# Substitutions at a minibinder interface with a host cell attachment protein

The starting design was a 94-residue minibinder against a host cell attachment protein from Sphingomonadales. All structures and binding changes described here came from a computational model, and none was measured.

Target sequence: MIIKSGALILVADGRKLMLLRNVGGATAPALAMLVEQEADNPRTHEQGSDRPGRTQSRFGERRSSYSDTDWQEQGEELFAHHAANVLENAAIDEPGSEIIVIADPRTLGELRNLYGKETTPRLKGEIAKDLTGYTSVALASAAIIEAVEAYEPA

Starting design: SRRYFEFLKRMVAFAERGEVEELAALFRRARRDDPALFEAAARHFAADIISYRRLLGKPPAKDPLREAGFSRAQKRQRLATYEAVLPVVRELEQ

In silico complex, binder last:
């Protein structure tokens, strides 16, 4: 599909989001990153009790339980809600911009129930890919452009 | 294309290391040897400057959020390198 000038692109998974805008043209897109955020999900021992030397914390009283799974899922649902709000705020700030969402299938499923009234009518594509793994704006932008241009809407 | 992706990899690597003259030389070679590649790379370079200025112009993220990717110090280093090279790229575009 074509990335129109001014199009907004949300790229997200359960822990990271990027919001980009096409600051180039439709035939020569170039994406600028407006937001880059990651959920800070501190582990149980995150407090930073830093002991020099070896402290083996392989002390596992592991009991697989529903509570661990439920906690992870609730955190990712809250992050998906945050991502939808970031997108909605950008849509308010950029009236008429087309919107493209790129997320892993689980996050995409959650986002579909969370899009606001400015986002929903402008949504032109939903791409089921996790493209949050890039460490630079230039490389992320190139991968996102490739994924969107190869996408065929149903 | 592969040549375009390889260019972007080198551009980012030079920016990470603060290698201003090497990045300027990379753009000069592209302008001389492959003008279409240069034009595409220059657009991404300009968009990257906009990105880092925007990201660094915001307050640092707080719990339960954090900025993704490299630290703000690393983003400042990349931006400083890009801004030092920007006059070279602008001159080459003329």
């Amino acid at each position: 599909m074509i990335i129109k000038s001014g199009a907004l692109i949300l790229v997200a998974d359960g822990r990271k989001l990027m919001l980009l805008r096409n600051v180039g043209g439709a035939t020569a897109p170039a994406l600028a990153m407006l937001v880059e955020q990651e959920a800070d999900n501190p582990r149980t021992h995150e407090q930073g009790s830093d002991r020099p030397g070896r402290t083996q914390s392989r002390f596992g009283e592991r009991r697989s339980s529903y509570s661990d799974t439920d906690w992870q899922e609730q955190g990712e649902e809250l992050f998906a809600h945050h991502a939808a709000n970031v997108l909605e705020n950008a849509a308010i700030d950029e009236p008429g911009s087309e919107i493209i969402v790129i997320a892993d299938p689980r996050t995409l499923g959650e986002l579909r129930n969370l899009y606001g009234k400015e986002t929903t009518p402008r949504l032109k594509g939903e791409i089921a890919k996790d493209l949050t793994g890039y460490t630079s704006v230039a490389l992320a932008s190139a991968a996102i452009i490739e994924a969107v241009e190869a996408y065929e809407p149903a | 294309s592969r040549r375009y992706f390889e260019f972007l990899k080198r551009m980012v690597a030079f920016a990470e290391r603060g290698e201003v003259e090497e990045l300027a030389a990379l753009f000069r070679r592209a302008r001389r040897d492959d003008p279409a590649l240069f034009e595409a790379a220059a657009r991404h370079f300009a968009a990257d400057i906009i990105s880092y200025r925007r990201l660094l112009g915001k307050p640092p993220a707080k719990d339960p959020l954090r900025e993704a990717g490299f630290s703000r110090a690393q983003k400042r280093q990349r931006l400083a390198t890009y801004e030092a090279v920007l006059p070279v790229v602008r001159e080459l575009e003329q």

Binder helix 3 lay across target A28, A30, the A32–V35 strand and helical residues V137, A138 and S141, while helix 1 covered target S136, A138 and L139. A short binder strand and its flanking loops ran alongside target E36–D40, reaching target F79 and H82.

## L8F/L55V/L65M

Binder L8 rested on target A138, L55 on target M33 and V35, and L65 on target F79 and H82. With all three replaced, predicted affinity fell far below that of the starting design. No reliable pose emerged. The new side chains were all hydrophobic, so shape may have mattered, but none could be singled out.

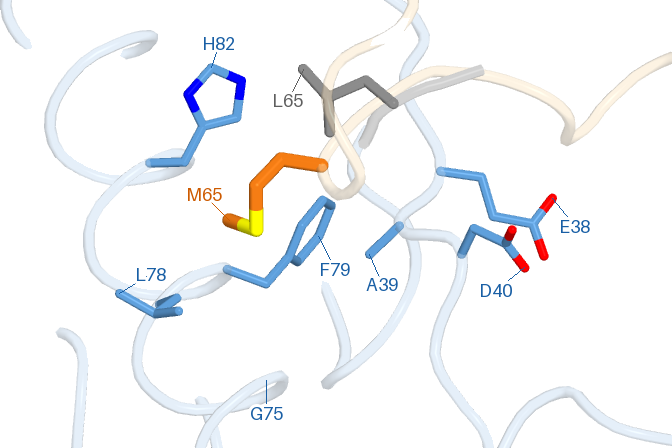
L65M (old side chain gray, new orange) with target residues in blue, including L78, F79 and H82. In every panel, a dashed line is a polar contact in that particular model; the discussion ignores those that don't recur across predictions.

## Y52F/E67N/A68L

Binder Y52 contacted target V137, E67 grazed target E36, and loop residue A68 nestled against target K16 and E36–E38. The mutant was predicted to underperform the starting design by a wide margin. It could not be placed with confidence, and crowding by the larger leucine was only one possible cause.

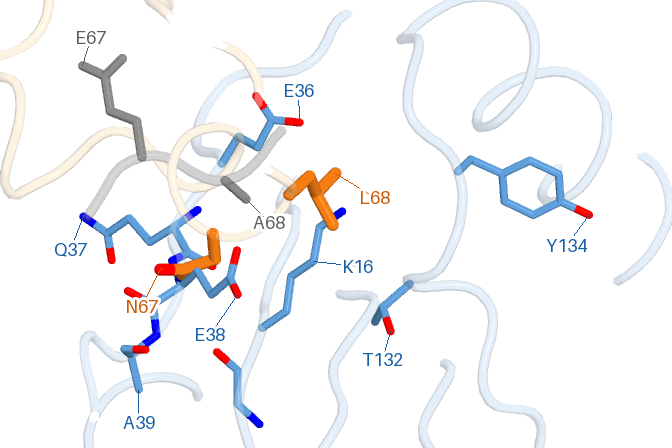
A68L/E67N, overlaid on the earlier pose, near target K16 and E36–E38.

## R66M

On the binder strand, R66 formed a salt bridge and a backbone hydrogen bond with target E38 and touched target D40, but lay near the positively charged target R15. In the computational screen, R66M was predicted to strengthen binding, and it became the best design so far.

M66 settled against target F79 and H82 as binder L65 left F79. Binder R54 and F70 gained hydrogen bonds to target L34 and E36, respectively. Target D40 lost its bond to binder P64, but also its unfavorable proximity to binder D63. Nonpolar packing and reduced charge repulsion probably outweighed the lost bonds.

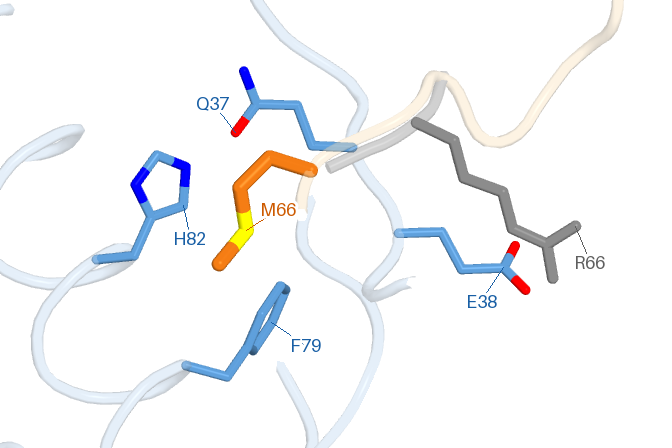
R66M, with the old binder overlaid on the new pose, near target E38, F79 and H82.

## M66Q

Binder M66 lay against target F79 and H82. With glutamine there, modelled binding became much worse, and methionine was retained. Q66 only brushed target E38, and the backbone bond from binder F70 to target E36 disappeared. A polar amide, though similar in length, apparently suited this aromatic patch poorly.

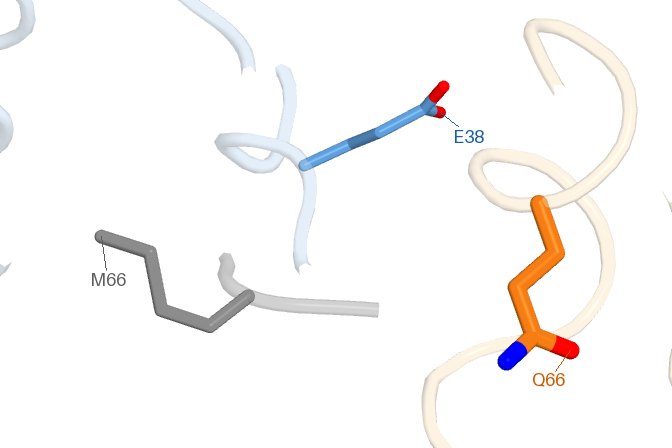
M66Q, with the old binder overlaid on the new pose, beside target E38.

## K58R

Binder loop residue K58 donated a hydrogen bond to the backbone of target L34. With arginine, binding was expected to be comparable, and lysine stayed. R58 made only glancing contact with target L34, V35 and Q37, and binder F70 lost its bond to target E36. Neither hydrogen bond therefore appeared decisive.

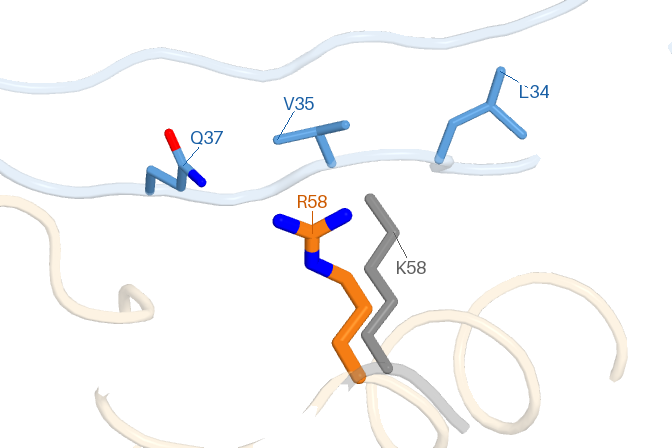
K58R beside target L34, V35 and Q37.

## L55Y/E67A/F70R

Binder L55 contacted target M33 and V35, E67 paired with the backbone of target E38, and F70 lay on target E36, T135 and S136. Set against the best design so far, the mutant was a far weaker predicted binder and was dropped. It had no dependable pose. Extra bulk at 55 or charge at 70 may have disrupted packing.

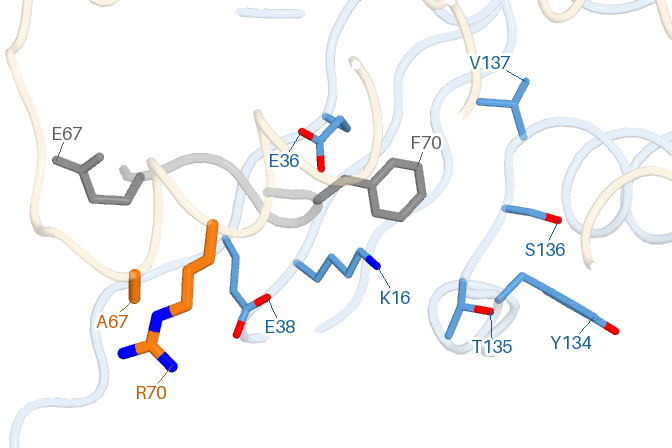
F70R/E67A, overlaid on the earlier pose, near target E36, E38, T135 and S136.

## Y52R/R54K

In binder helix 3, Y52 touched target V137, while R54 leaned on target L34 and hydrogen-bonded to its backbone. Computed affinity worsened sharply, and neither substitution was kept. No credible complex was obtained. Placing a charge beside a nonpolar valine and shortening the hydrogen-bond donor were both plausible costs.

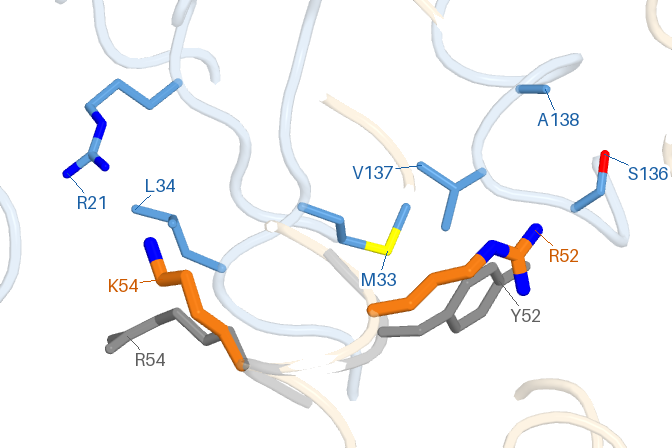
Y52R/R54K, overlaid on the earlier pose, near target M33, L34 and V137.

## D48N/L55F/E67K

Binder D48 sat against target V137 and A138, L55 against target M33 and V35, and E67 along the backbone of target E38. This set was predicted to fall far short of the best design so far and was discarded. Its pose was uncertain. One possibility was that the charge of D48 suited the start of the target helix, where backbone amides tend to favor anions.

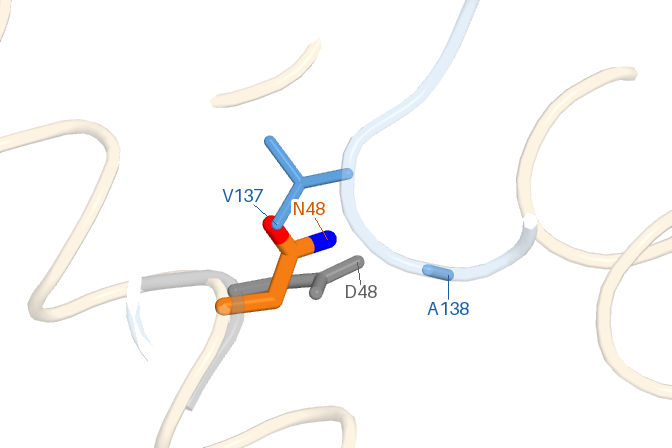
D48N, overlaid on the earlier pose, beside target V137 and A138.

## Y52F/A68S/F70L

Binder Y52 met target V137, A68 lightly touched target E36 and E38, and F70 covered target E36, T135 and S136. The substitutions were predicted to weaken binding greatly and were not retained.

Neither F52 nor L70 held a persistent contact, and S68 merely grazed target E36. Binder D48 left target A138, R54 lost its bond to target L34, and K75 lost its salt bridge to target E36. The combination seemed to loosen the interface broadly.

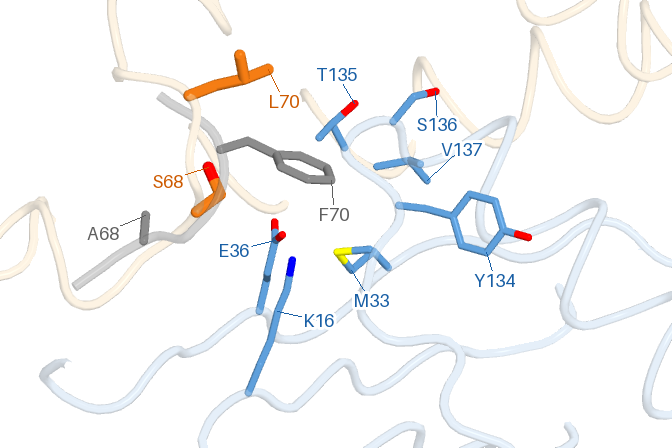
F70L/A68S near target K16, E36, T135 and S136.

## L8Q/V12D

In binder helix 1, L8 contacted target A138 and V12 contacted target S136. For this pair, modelled binding got better, and both substitutions were carried forward.

D12 hydrogen-bonded to target S136 and rested on target L139, whereas Q8 only skimmed the target helix. Binder R43 gained a bond to the backbone of target A28, although binder H44 left target S141 and binder R78 lost its bond to target T135. Pairing a carboxylate with the serine hydroxyl may have helped, but neither substitution was tested alone.

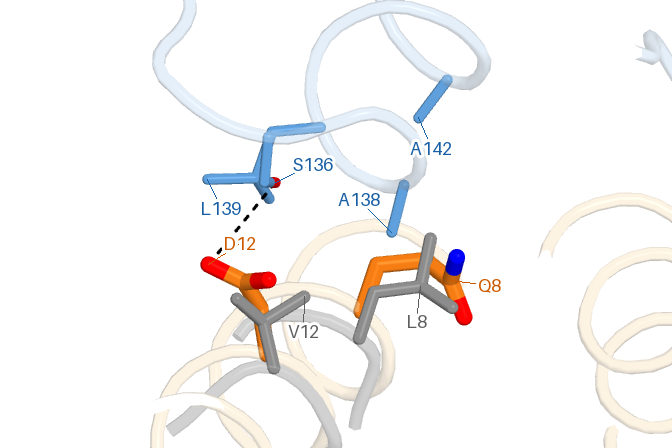
V12D/L8Q beside target S136, A138, L139 and A142.

## R43K/F70Y

Binder R43 bonded to the backbone of target A28 and touched target A30, while F70 engaged target E36, T135 and S136. With both replaced, binding was expected to be much poorer, and the mutant was set aside.

K43 scarcely reached the target loop, and Y70 kept target T135 and S136 but not E36. Binder A68 packed more closely, yet binder D48 and S51 both left target V137. Lysine may have anchored helix 3 less well, although the tyrosine could also have contributed.

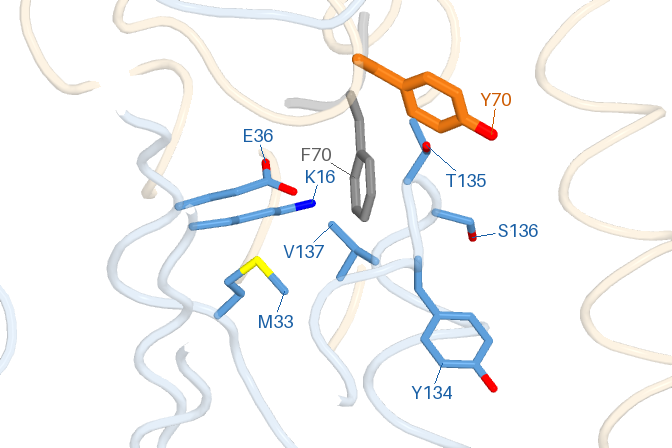
F70Y near target E36, Y134, T135 and S136.

## L65Y/M66R/F70Y

Binder L65 now shared a backbone bond with target D40, M66 contacted target A39, F79 and H82, and F70 lay on target E36, T135 and S136. The mutant was modelled as a much weaker binder than the best design so far and was rejected. No trustworthy pose was found. The earlier benefit of R66M made the returning arginine a likely contributor.

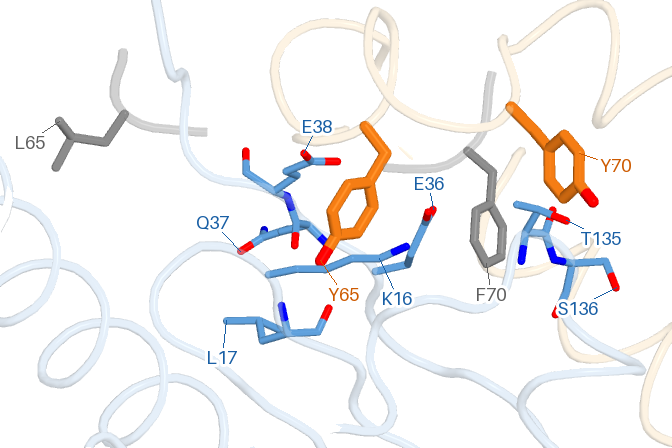
L65Y/F70Y, overlaid on the earlier pose, near target E36–E38, T135 and S136.

## H44Q/L65Y/F70Y

Binder H44, in helix 3, bonded to the backbone of target P29 and touched target A30. Binder L65 paired with target D40, and F70 engaged target E36, T135 and S136. Predicted affinity improved, making this mutant the best design so far.

Q44 hydrogen-bonded to both target S141 and the backbone of target L31, bridging helix and strand. Y65 occupied target A39, F79 and H82, while binder M66 switched to backbone pairing with target E38. Y70 retained target T135 and S136, and binder Q8 settled onto target A138 and L139 as D12 left L139. The bridge and the aromatic packing could each explain the gain. Because L65Y/F70Y was tolerated here, M66R looked more suspect in the preceding mutant.

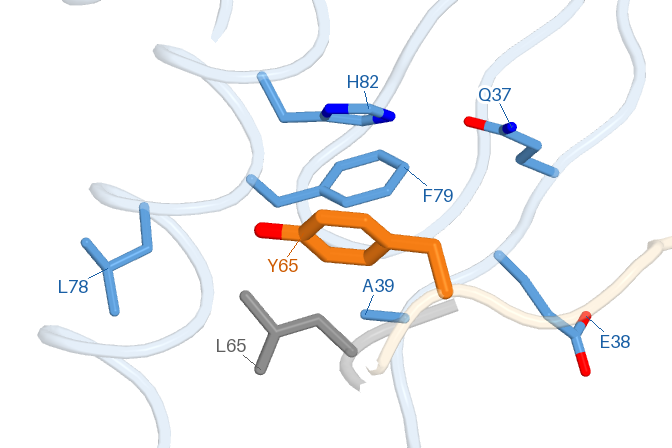
L65Y beside target A39, L78, F79 and H82.

## Q8L/K58R

Binder Q8 lay on target A138 and L139, and K58 bonded to the backbone of target L34. The pair was computed to roughly match the best design so far and was not adopted. L8 covered the same residues, R58 rested on target V35, and the salt bridge from binder K75 to target E36 was lost. Position 8 seemed tolerant, hinting that V12D had mattered more in L8Q/V12D.

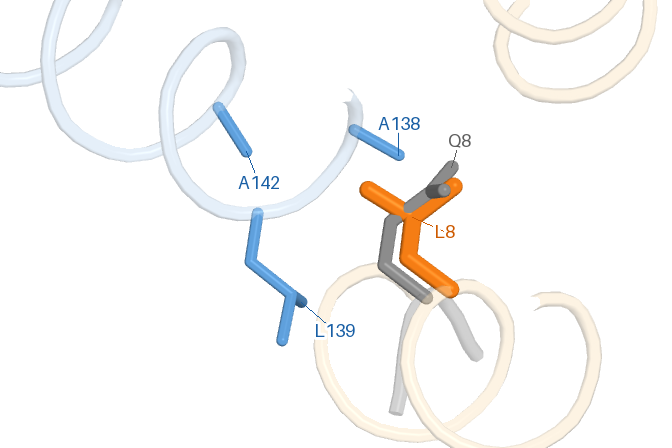
Q8L beside target A138, L139 and A142.

## K58R/M66R

Binder K58 and M66 hydrogen-bonded to the backbones of target L34 and E38, respectively. The double substitution was predicted to weaken binding severely and was not kept. The pose shifted, neither arginine held a lasting contact, and binder S51 and Y65 left target V137 and A39, respectively. Since K58R alone had been about neutral, M66R was the likelier cause, perhaps through repulsion from target R15.

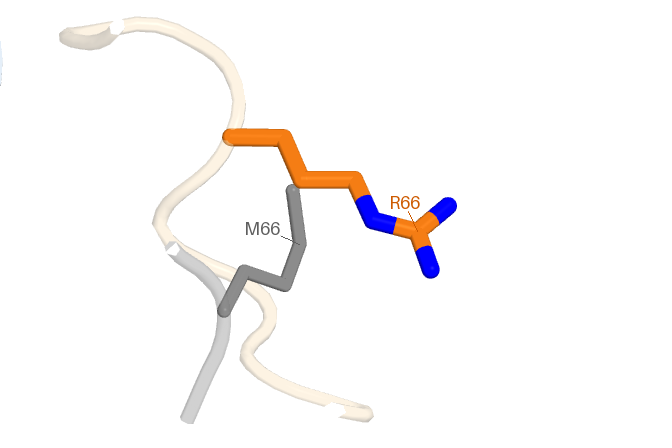
M66R, with the old binder overlaid on the new pose and no target residue close enough to draw.

## R43S/D48S/S51L

Along binder helix 3, R43 bonded to target A28, D48 contacted target V137 and A138, and S51 bonded to the backbone of target M33 while touching target V137. With these substitutions, modelled binding got far worse, and the best design so far stood. No pose was reliable enough to show why. Leucine could not supply the hydroxyl bond at 51, and the shorter serines may have lost reach.

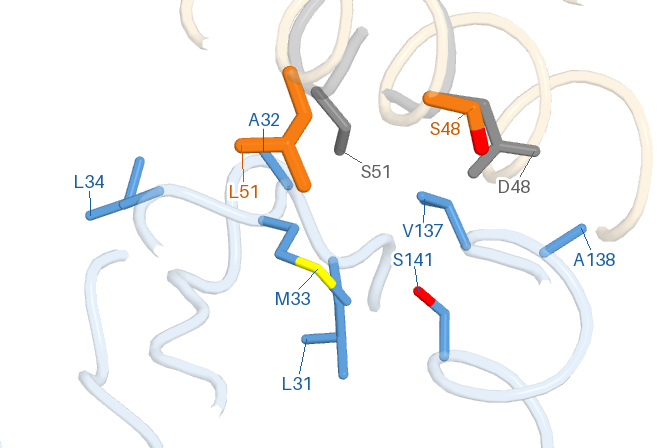
S51L/D48S, overlaid on the earlier pose, near target M33, V137 and A138.

## L8Q/V12D/H44Q/L65Y/R66M/F70Y

The best design overall combined R66M, L8Q/V12D and H44Q/L65Y/F70Y. It was predicted to bind far better than the starting design, with a confidently modelled interface.

Final design: SRRYFEFQKRMDAFAERGEVEELAALFRRARRDDPALFEAAARQFAADIISYRRLLGKPPAKDPYMEAGYSRAQKRQRLATYEAVLPVVRELEQ

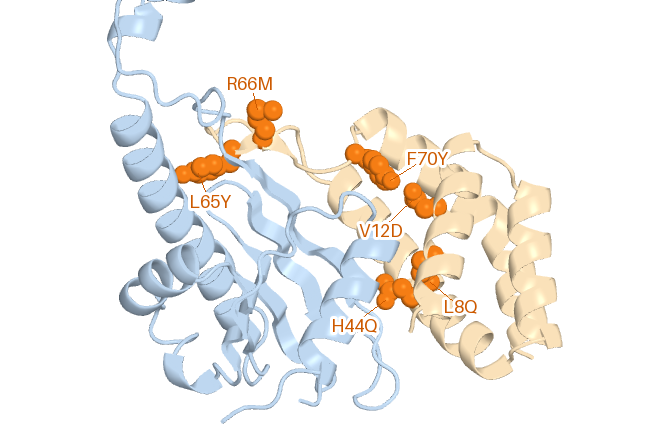
The final complex, with the target pale blue, the binder pale orange and side chains that differ from the start as orange spheres.

The predictions favored a nonpolar or aromatic side chain against target F79 and H82, ultimately binder Y65, alongside backbone pairing with target E36–D40. Methionine at binder position 66 was the clearest preference, beating both arginine and glutamine in single substitutions.

Binder helix 3 carried much of the remaining interface. R43, Q44, S51 and R54 supplied hydrogen bonds to the target backbone, A47, I50 and L55 offered nonpolar packing, and D48 and Y52 met target V137. In the loop after the binder strand, the favored designs kept a small A68 and an aromatic residue at 70. Binder positions 8 and 58 appeared more permissive, accepting leucine or glutamine and lysine or arginine, respectively. Binder D12 accompanied a predicted gain, although it was not among the final contacts.

The predictions argued most directly against arginine or glutamine at binder position 66. They also disfavored every combination that replaced binder R43, D48, S51, Y52, R54, L55, E67 or A68, or removed the ring at 70, although those substitutions were never tested alone.